Scientist: The target is a DUF86 domain-containing protein from Methanoregulaceae: MSEKRAYALFLYDMACAVDKILEYTKSLSRQNLLENELVKDAILRNIQVLGDAAKKVPPEFIASHQEIDWKGIAGLRDIITHQYFRVDWNILWTTIQEDLPPLSSTLHSLLERSLADDNGRSV

The starting design is an 89-residue minibinder: MSRRELYLSLLSPEERRLYDRLKEAIENPKISGYSRAFLTAVLESIAEDDGFEEVYRSLRRIYGDSPDDFEREQLRLAERKYRIARRRR

In silico complex, binder last:
């Protein structure tokens, strides 16, 4: 119970960070985002949350779920934390549009499987 | 002269080799957007000796001890640039 709950909370935190970024950018064009420093700051904060939560996921779970680019996420988080002025917002825009939605779906599916294993077999 | 042309003119031959290898990697359509954003930041730091040190530490933390040939090659080239930058001080 404690091990399942522990990494499920980290997956939940990752999913929440991803979903916040998707919500903040839902109605924006790329040009709107490039001109909006407040939304940019909110995105950077949530990528930091995403990367920090990912670091807490156990190594064996990471090894069995390589469909998530754990190294890419960690590298991007490091740049944002230490060298935020080097963030290429055109690339990040494309990442938000193309990579975050599948990541959100994957994280929610993993959470659903975690919860289903607890109670789905009983009833 | 474009900003890219100015940037490239600042690079030593070794720095240009790292730039070219990273550029090739970034253009690979199979890498994730996360990795592309990370490697682009590495590429943009090459001309800045002090700025590159912090980015090199990130690259080493993420790619260190990897069995993947691509990741080892990027780390090897970045380490060579790091040593050159330290000698210039």
């Amino acid at each position: 119970m404690s091990e399942k709950r522990a990494y499920a909370l980290f997956l939940y935190d990752m999913a929440c960070a991803v979903d916040k970024i998707l919500e903040y950018t839902k109605s924006l064009s790329r040009q709107n985002l490039l001109e909006n420093e407040l939304v940019k700051d909110a995105i950077l904060r949530n990528i930091q949350v995403l990367g920090d939560a990912a670091k807490k996921v156990p190594p064996e779970f990471i090894a069995s779920h390589q469909e998530i680019d754990w190294k890419g996420i960690a590298g991007l988080r490091d740049i944002i934390t230490h060298q935020y002025f080097r963030v290429d917002w055109n690339i990040l825009w494309t990442t938000i549009q193309e990579d975050l939605p599948p990541l959100s779906s994957t994280l929610h599916s993993l959470l659903e499987r975690s919860l289903a294993d607890d109670n789905g077999r009983s009833v | 002269m474009s900003r890219r042309e100015l940037y490239l003119s600042l690079l030593s031959p070794e720095e240009r080799r790292l730039y070219d290898r990273l550029k090739e990697a970034i253009e690979n359509p199979k890498i994730s957007g996360y990795s592309r954003a990370f490697l682009t930041a590495v590429l943009e730091s090459i001309a800045e000796d002090d700025g590159f040190e912090e980015v090199y530490r990130s690259l080493r933390r993420i790619y260190g001890d990897s069995p993947d040939d691509f990741e080892r090659e990027q780390l090897r080239l970045a380490e060579r640039k790091y040593r050159i930058a330290r000698r210039r001080r």

Where do they meet?

Colleague: At a mostly helical site. Binder helix 3 lies across target Gly72, Ile73, Gly75, Ile79 and Ile91. Around that patch, binder Glu48, Arg61 and Glu71 form salt bridges with target Arg86, Asp78 and Lys71, respectively. All structures and outcomes here are computed predictions, not measurements.

Scientist: Binder Leu6, in helix 1, has no lasting target contact. Tyr34, in helix 3, touches target Gly72, Ile73, Thr95, Asp99 and Leu100, and hydrogen-bonds to the Asp99 backbone. Would p.Leu6Glu/p.Tyr34Phe make the binder better?

Colleague: Probably, yes, by a wide margin. This candidate becomes the incumbent, the best design so far, so both replacements carry forward. Glu6 stays off the interface. Phe34 gives up target Asp99, keeps the other neighbours and adds Leu50, Leu76 and Leu103, while binder Ser58 gains a hydrogen bond to target Asp78. Shedding the hydroxyl plausibly lets the ring settle into a hydrophobic pocket, though neither replacement is tested alone.

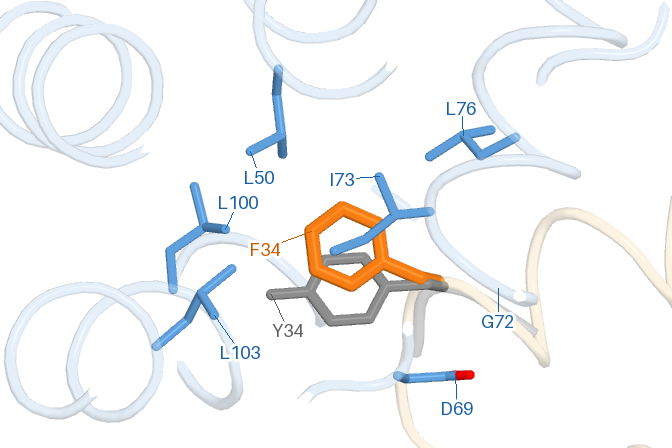
The p.Tyr34Phe replacement, old side chain gray and new orange, among blue target residues including Leu50, Ile73, Leu76 and Leu103. Dashes in these pictures mark polar contacts in a single prediction; the description keeps to bonds found in a majority of the models.

Scientist: Binder Phe34 now fills that pocket, and Tyr63, in helix 4, rests against target Lys71. What is the expected effect of p.Phe34Asn/p.Tyr63Trp?

Colleague: It is expected to diminish binding greatly. No reliable bound arrangement emerges, so there are no new contacts to describe. A small polar amide likely suits the leucine-lined pocket poorly, but the bulkier Trp63 may contribute.

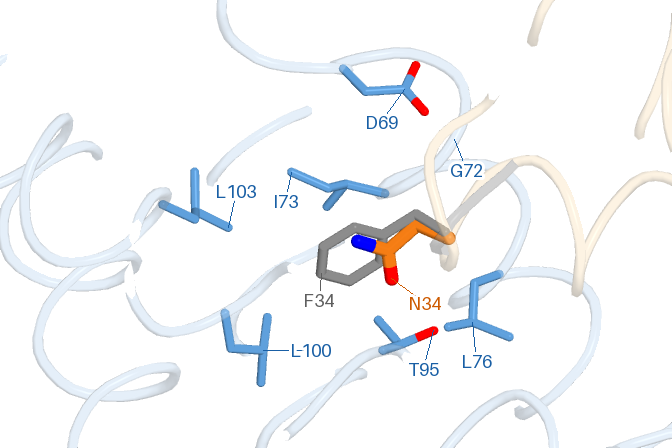
The p.Phe34Asn replacement, with target residues including Ile73, Leu76 and Leu100.

Scientist: Binder Arg61, in helix 4, pairs with target Asp78. Tell me whether p.Arg61Met leaves binding better or worse than the incumbent's.

Colleague: Worse, by prediction. Met61 finds no consistent partner. Methionine is long but uncharged, so the missing salt bridge is the likely cost.

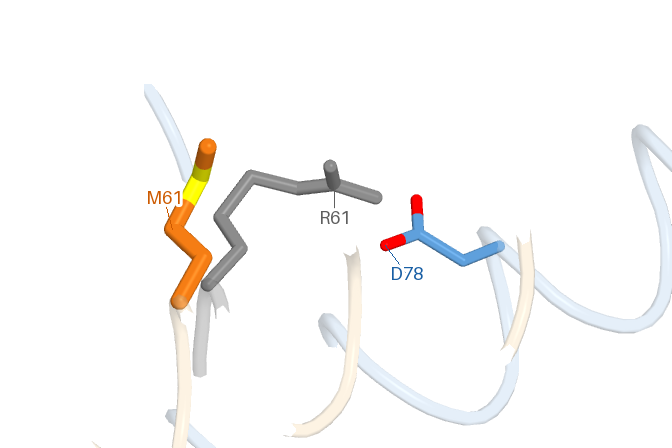
The p.Arg61Met replacement, with target Asp78.

Scientist: Binder Asp50, in a loop, only grazes target Arg86. Does p.Asp50Gln make the association less stable?

Colleague: Yes, the modelled association becomes less stable. Gln50 makes a backbone hydrogen bond to target Arg86, but binder Val55 loses contact with target Gln83. Removing a negative charge near the arginine may cost more than that bond returns.

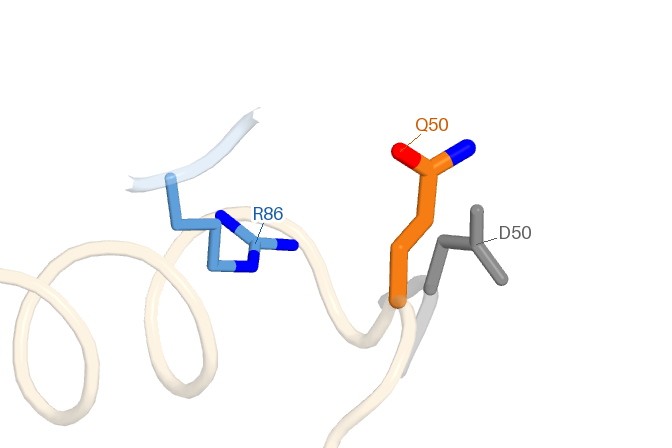
The p.Asp50Gln replacement, with target Arg86.

Scientist: Take the binder's pocket-filling Phe34 together with Glu54, in helix 4, which just brushes target Gln83. Would p.Phe34Val/p.Glu54Arg bind less well than the incumbent?

Colleague: Yes, it is predicted to bind far less well. Val34 reaches only target Gly72, Ile73 and Leu76. Arg54 lies against target Gln83 but brings positive charge close to Arg86. Other contacts shift: binder Arg61 gains target His82, for instance, while binder Arg36 loses target Ile91. An underfilled pocket and charge repulsion could both matter.

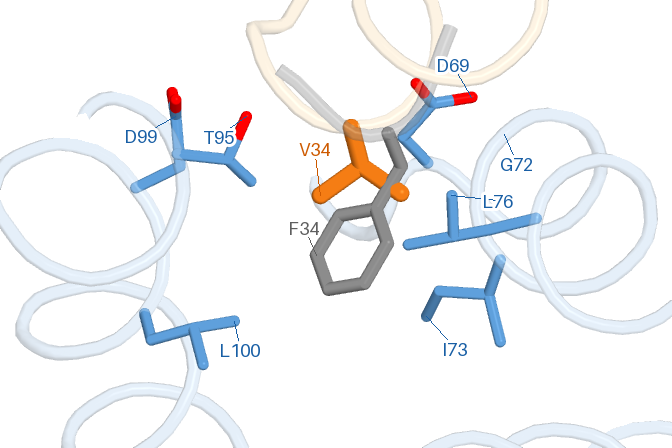
The p.Phe34Val replacement, with target residues including Gly72, Ile73 and Leu76.

Scientist: Binder Ser32, in a loop, touches and hydrogen-bonds to target Asp69. Binder Phe38, in helix 3, covers target Gly75 and Ile79. Is p.Ser32Asn/p.Phe38Met a gain, a loss or neutral?

Colleague: A predicted loss. Asn32 still touches target Asp69 but without the hydrogen bond, and Met38 trades target Ile79 for Leu76. Binder Ser58 also loses its bond to target Asp78, and binder Ile62 its contact with target Ala74. Either replacement could be responsible.

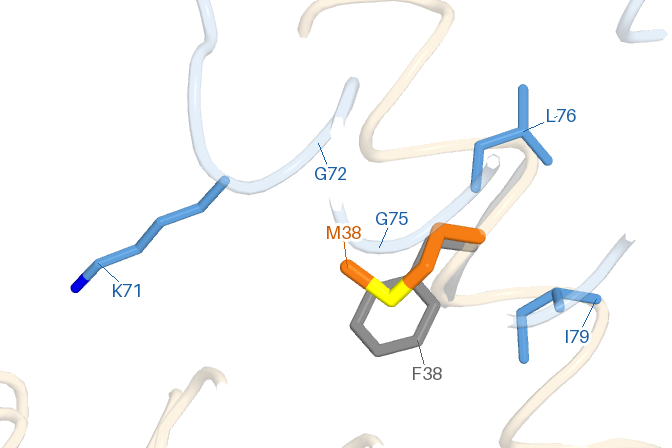
The p.Phe38Met replacement, with target residues including Gly75, Leu76 and Ile79.

Scientist: In binder helix 3, Phe34 occupies the pocket and Arg36 leans on target Ile91. Would p.Phe34Gln/p.Arg36Phe improve the binder?

Colleague: Probably not; it looks much worse. The binder cannot be placed on the target with confidence. As with Asn34, I suspect a polar amide is a poor match for the pocket, although both candidates carry a second replacement.

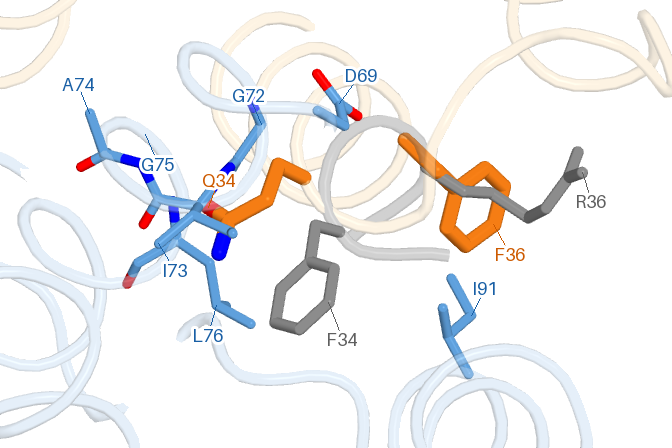
The p.Phe34Gln/p.Arg36Phe candidate laid onto the earlier design's pose, with target residues including Ile73, Leu76 and Ile91.

Scientist: Binder Glu44, in helix 3, hardly reaches target Arg86, while binder Glu71, in helix 5, pairs with target Lys71. What should p.Glu44Tyr/p.Glu71Tyr do to binding?

Colleague: It is expected to weaken it. Tyr44 hydrogen-bonds to target Asp88, but Tyr71 has no stable contact, and binder Ala41 separates from target Arg86. The new hydrogen bond may not make up for the lost salt bridge.

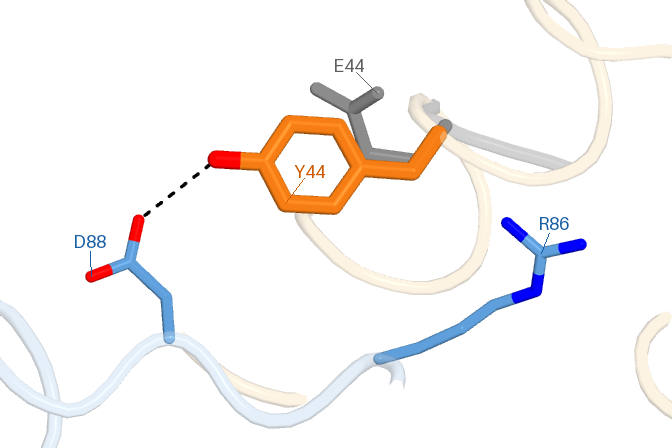
The p.Glu44Tyr replacement, with target Arg86 and Asp88.

Scientist: Return to binder Phe38, over target Gly75 and Ile79. Does p.Phe38Leu alone leave binding better or worse?

Colleague: Far worse, in the prediction. Leu38 touches the same residues, so its list of partners does not explain the drop. Elsewhere, binder Ser58 loses its hydrogen bond to target Asp78, and binder Ile62 leaves target Ala74. Glycine has no side chain, and a flat ring may cover the exposed helix surface better than branched leucine does.

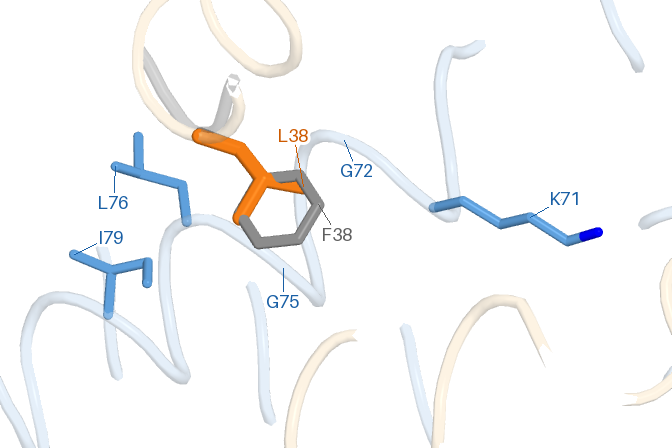
The p.Phe38Leu replacement, with target residues including Gly75 and Ile79.

Scientist: Suppose the binder changes both that ring and Arg61, the partner of target Asp78. Does p.Phe38Leu/p.Arg61Leu destabilize the association relative to the incumbent?

Colleague: Yes, the computed association is much less stable. Leu38 again meets target Gly75 and Ile79, while Leu61 makes no lasting contact. Losing the salt bridge probably hurts, but Leu38 already gives a large drop by itself.

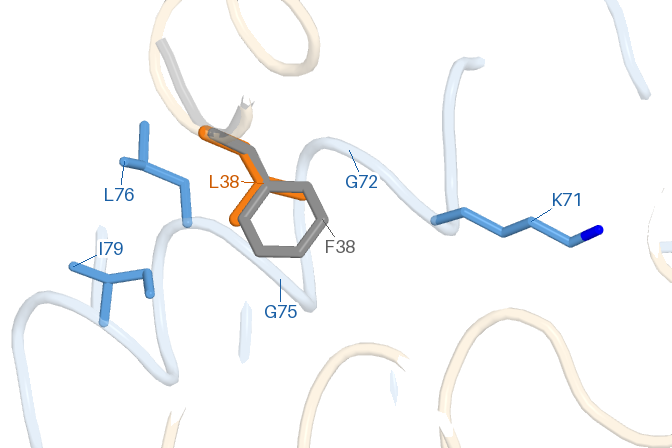
The p.Phe38Leu replacement in this pairing, with target residues including Gly75, Leu76 and Ile79.

Scientist: Now pair the same ring position with binder Glu44, at the fringe of target Arg86. Would p.Phe38Leu/p.Glu44Arg bind less well than the incumbent?

Colleague: Yes, far less well, as modelled. Arg44 forms a salt bridge with target Asp88 and a hydrogen bond to the Arg86 backbone. Leu38 keeps its neighbours, but the losses at binder Ser58 and Ile62 recur. New polar contacts apparently cannot compensate for the missing ring.

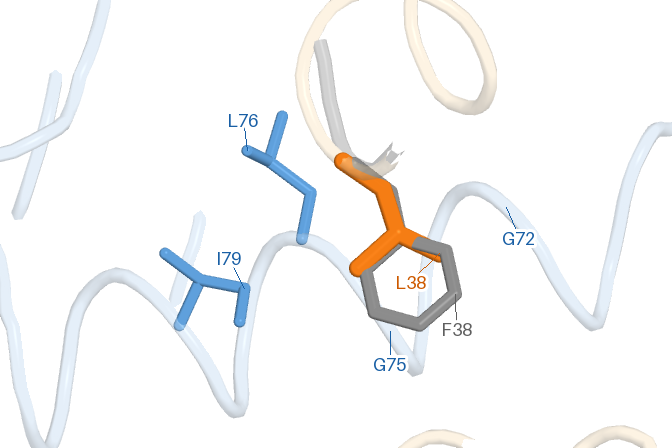
The p.Phe38Leu replacement, with target Gly72, Gly75, Leu76 and Ile79.

Scientist: Binder Phe34 reaches as far as target Leu50 and Leu103. Label p.Phe34Ala as gain, loss or neutral.

Colleague: A computed loss. Ala34 touches only target Gly72 and Leu76, and binder Ala37 and Val55 lose target Leu76 and Gln83, respectively. This single replacement supports the value of filling the pocket. Yet the drop is smaller than for the Val34 candidate, so size alone does not order the results, and Arg54 may have added to that loss.

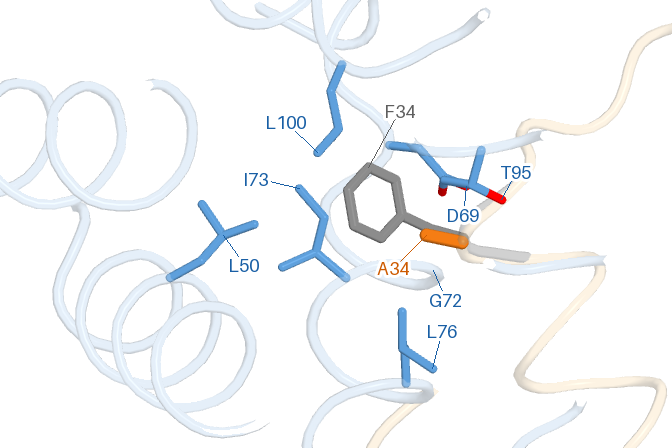
The p.Phe34Ala replacement, with target residues including Leu50, Gly72 and Leu76.

Scientist: Binder Ser66, in a loop, makes glancing contact with target Lys71. Would p.Ser66Trp make the binder better?

Colleague: Probably not; it looks worse. Trp66 lies against that lysine, but binder Glu71 loses its salt bridge to it. The large ring may disrupt a more useful interaction than it supplies.

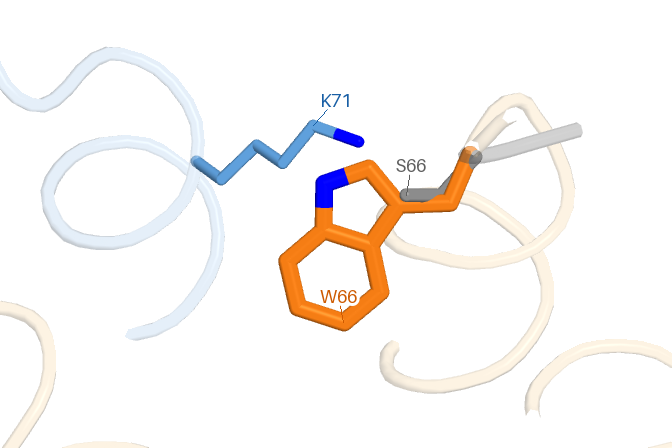
The p.Ser66Trp replacement, with target Lys71.

Scientist: Binder Ser58, in helix 4, sits against target Asp78 and hydrogen-bonds to it. What effect is expected from p.Ser58Glu?

Colleague: Diminished binding is expected. Glu58 has no persistent contact, and binder Gly51 loses its backbone hydrogen bond to target Gln83. A longer, negative side chain is probably repelled by the aspartate.

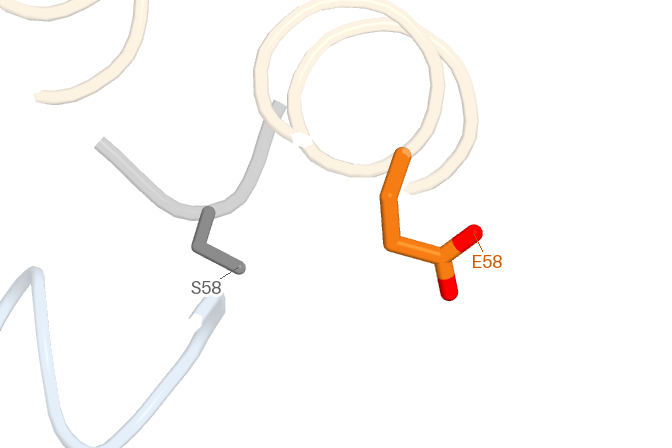
The p.Ser58Glu replacement, with the old binder laid onto the new pose and no target residue near enough to draw.

Scientist: Binder Glu71 bridges to target Lys71. Is binding better or worse with p.Glu71Lys?

Colleague: Predicted to be worse. The new lysine scarcely meets the target's, and the salt bridge is gone. Together with the Tyr71 and Trp66 candidates, this suggests that the charge pair matters.

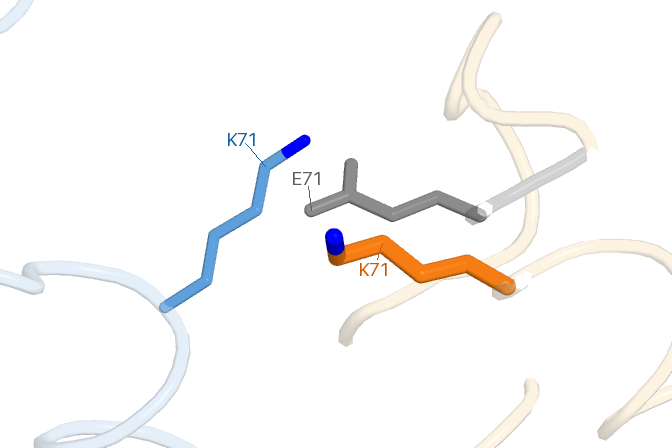
The binder's p.Glu71Lys replacement, with target Lys71.

Scientist: Binder Val55, in helix 4, rests on target Gln83. Does p.Val55Ser make the association less stable?

Colleague: No, it is predicted to become more stable, and this candidate becomes the incumbent. Ser55 hydrogen-bonds to target Gln83, although binder Gly51 loses its backbone bond to that residue. A small hydroxyl-bearing side chain likely suits the glutamine's amide better than nonpolar valine does.

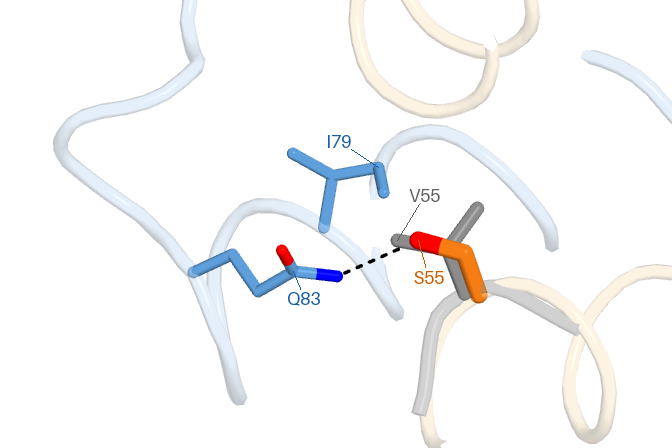
The p.Val55Ser replacement, with target Ile79 and Gln83.

Scientist: Which design is best overall?

Colleague: The one carrying p.Leu6Glu/p.Tyr34Phe/p.Val55Ser, which ranks far above the start and has a confidently predicted interface: MSRREEYLSLLSPEERRLYDRLKEAIENPKISGFSRAFLTAVLESIAEDDGFEESYRSLRRIYGDSPDDFEREQLRLAERKYRIARRRR

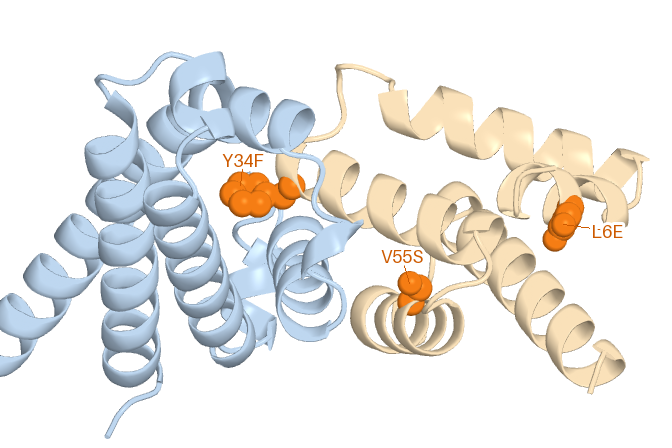
The whole final complex, with the target pale blue, the binder pale orange and side chains that differ from the start as orange spheres.

Scientist: What does this target want from a binder?

Colleague: The predictions favor two phenylalanines on binder helix 3: Phe34 in the target's leucine-lined pocket and Phe38 across target Gly75 and Ile79. Around them, they favor complementary charges, with binder Arg61 facing target Asp78, binder Glu71 facing target Lys71, and binder Asp50 facing target Arg86. In the final design both Asp50 and the untested Glu48 form salt bridges with that arginine.

They also favor small polar residues on binder helix 4: Ser55 for target Gln83, and serine over glutamate at 58, although Ser58 is not among the final contacts. They disfavor small or polar residues at binder position 34, leucine at 38, and new peripheral contacts that come at the price of an existing salt bridge.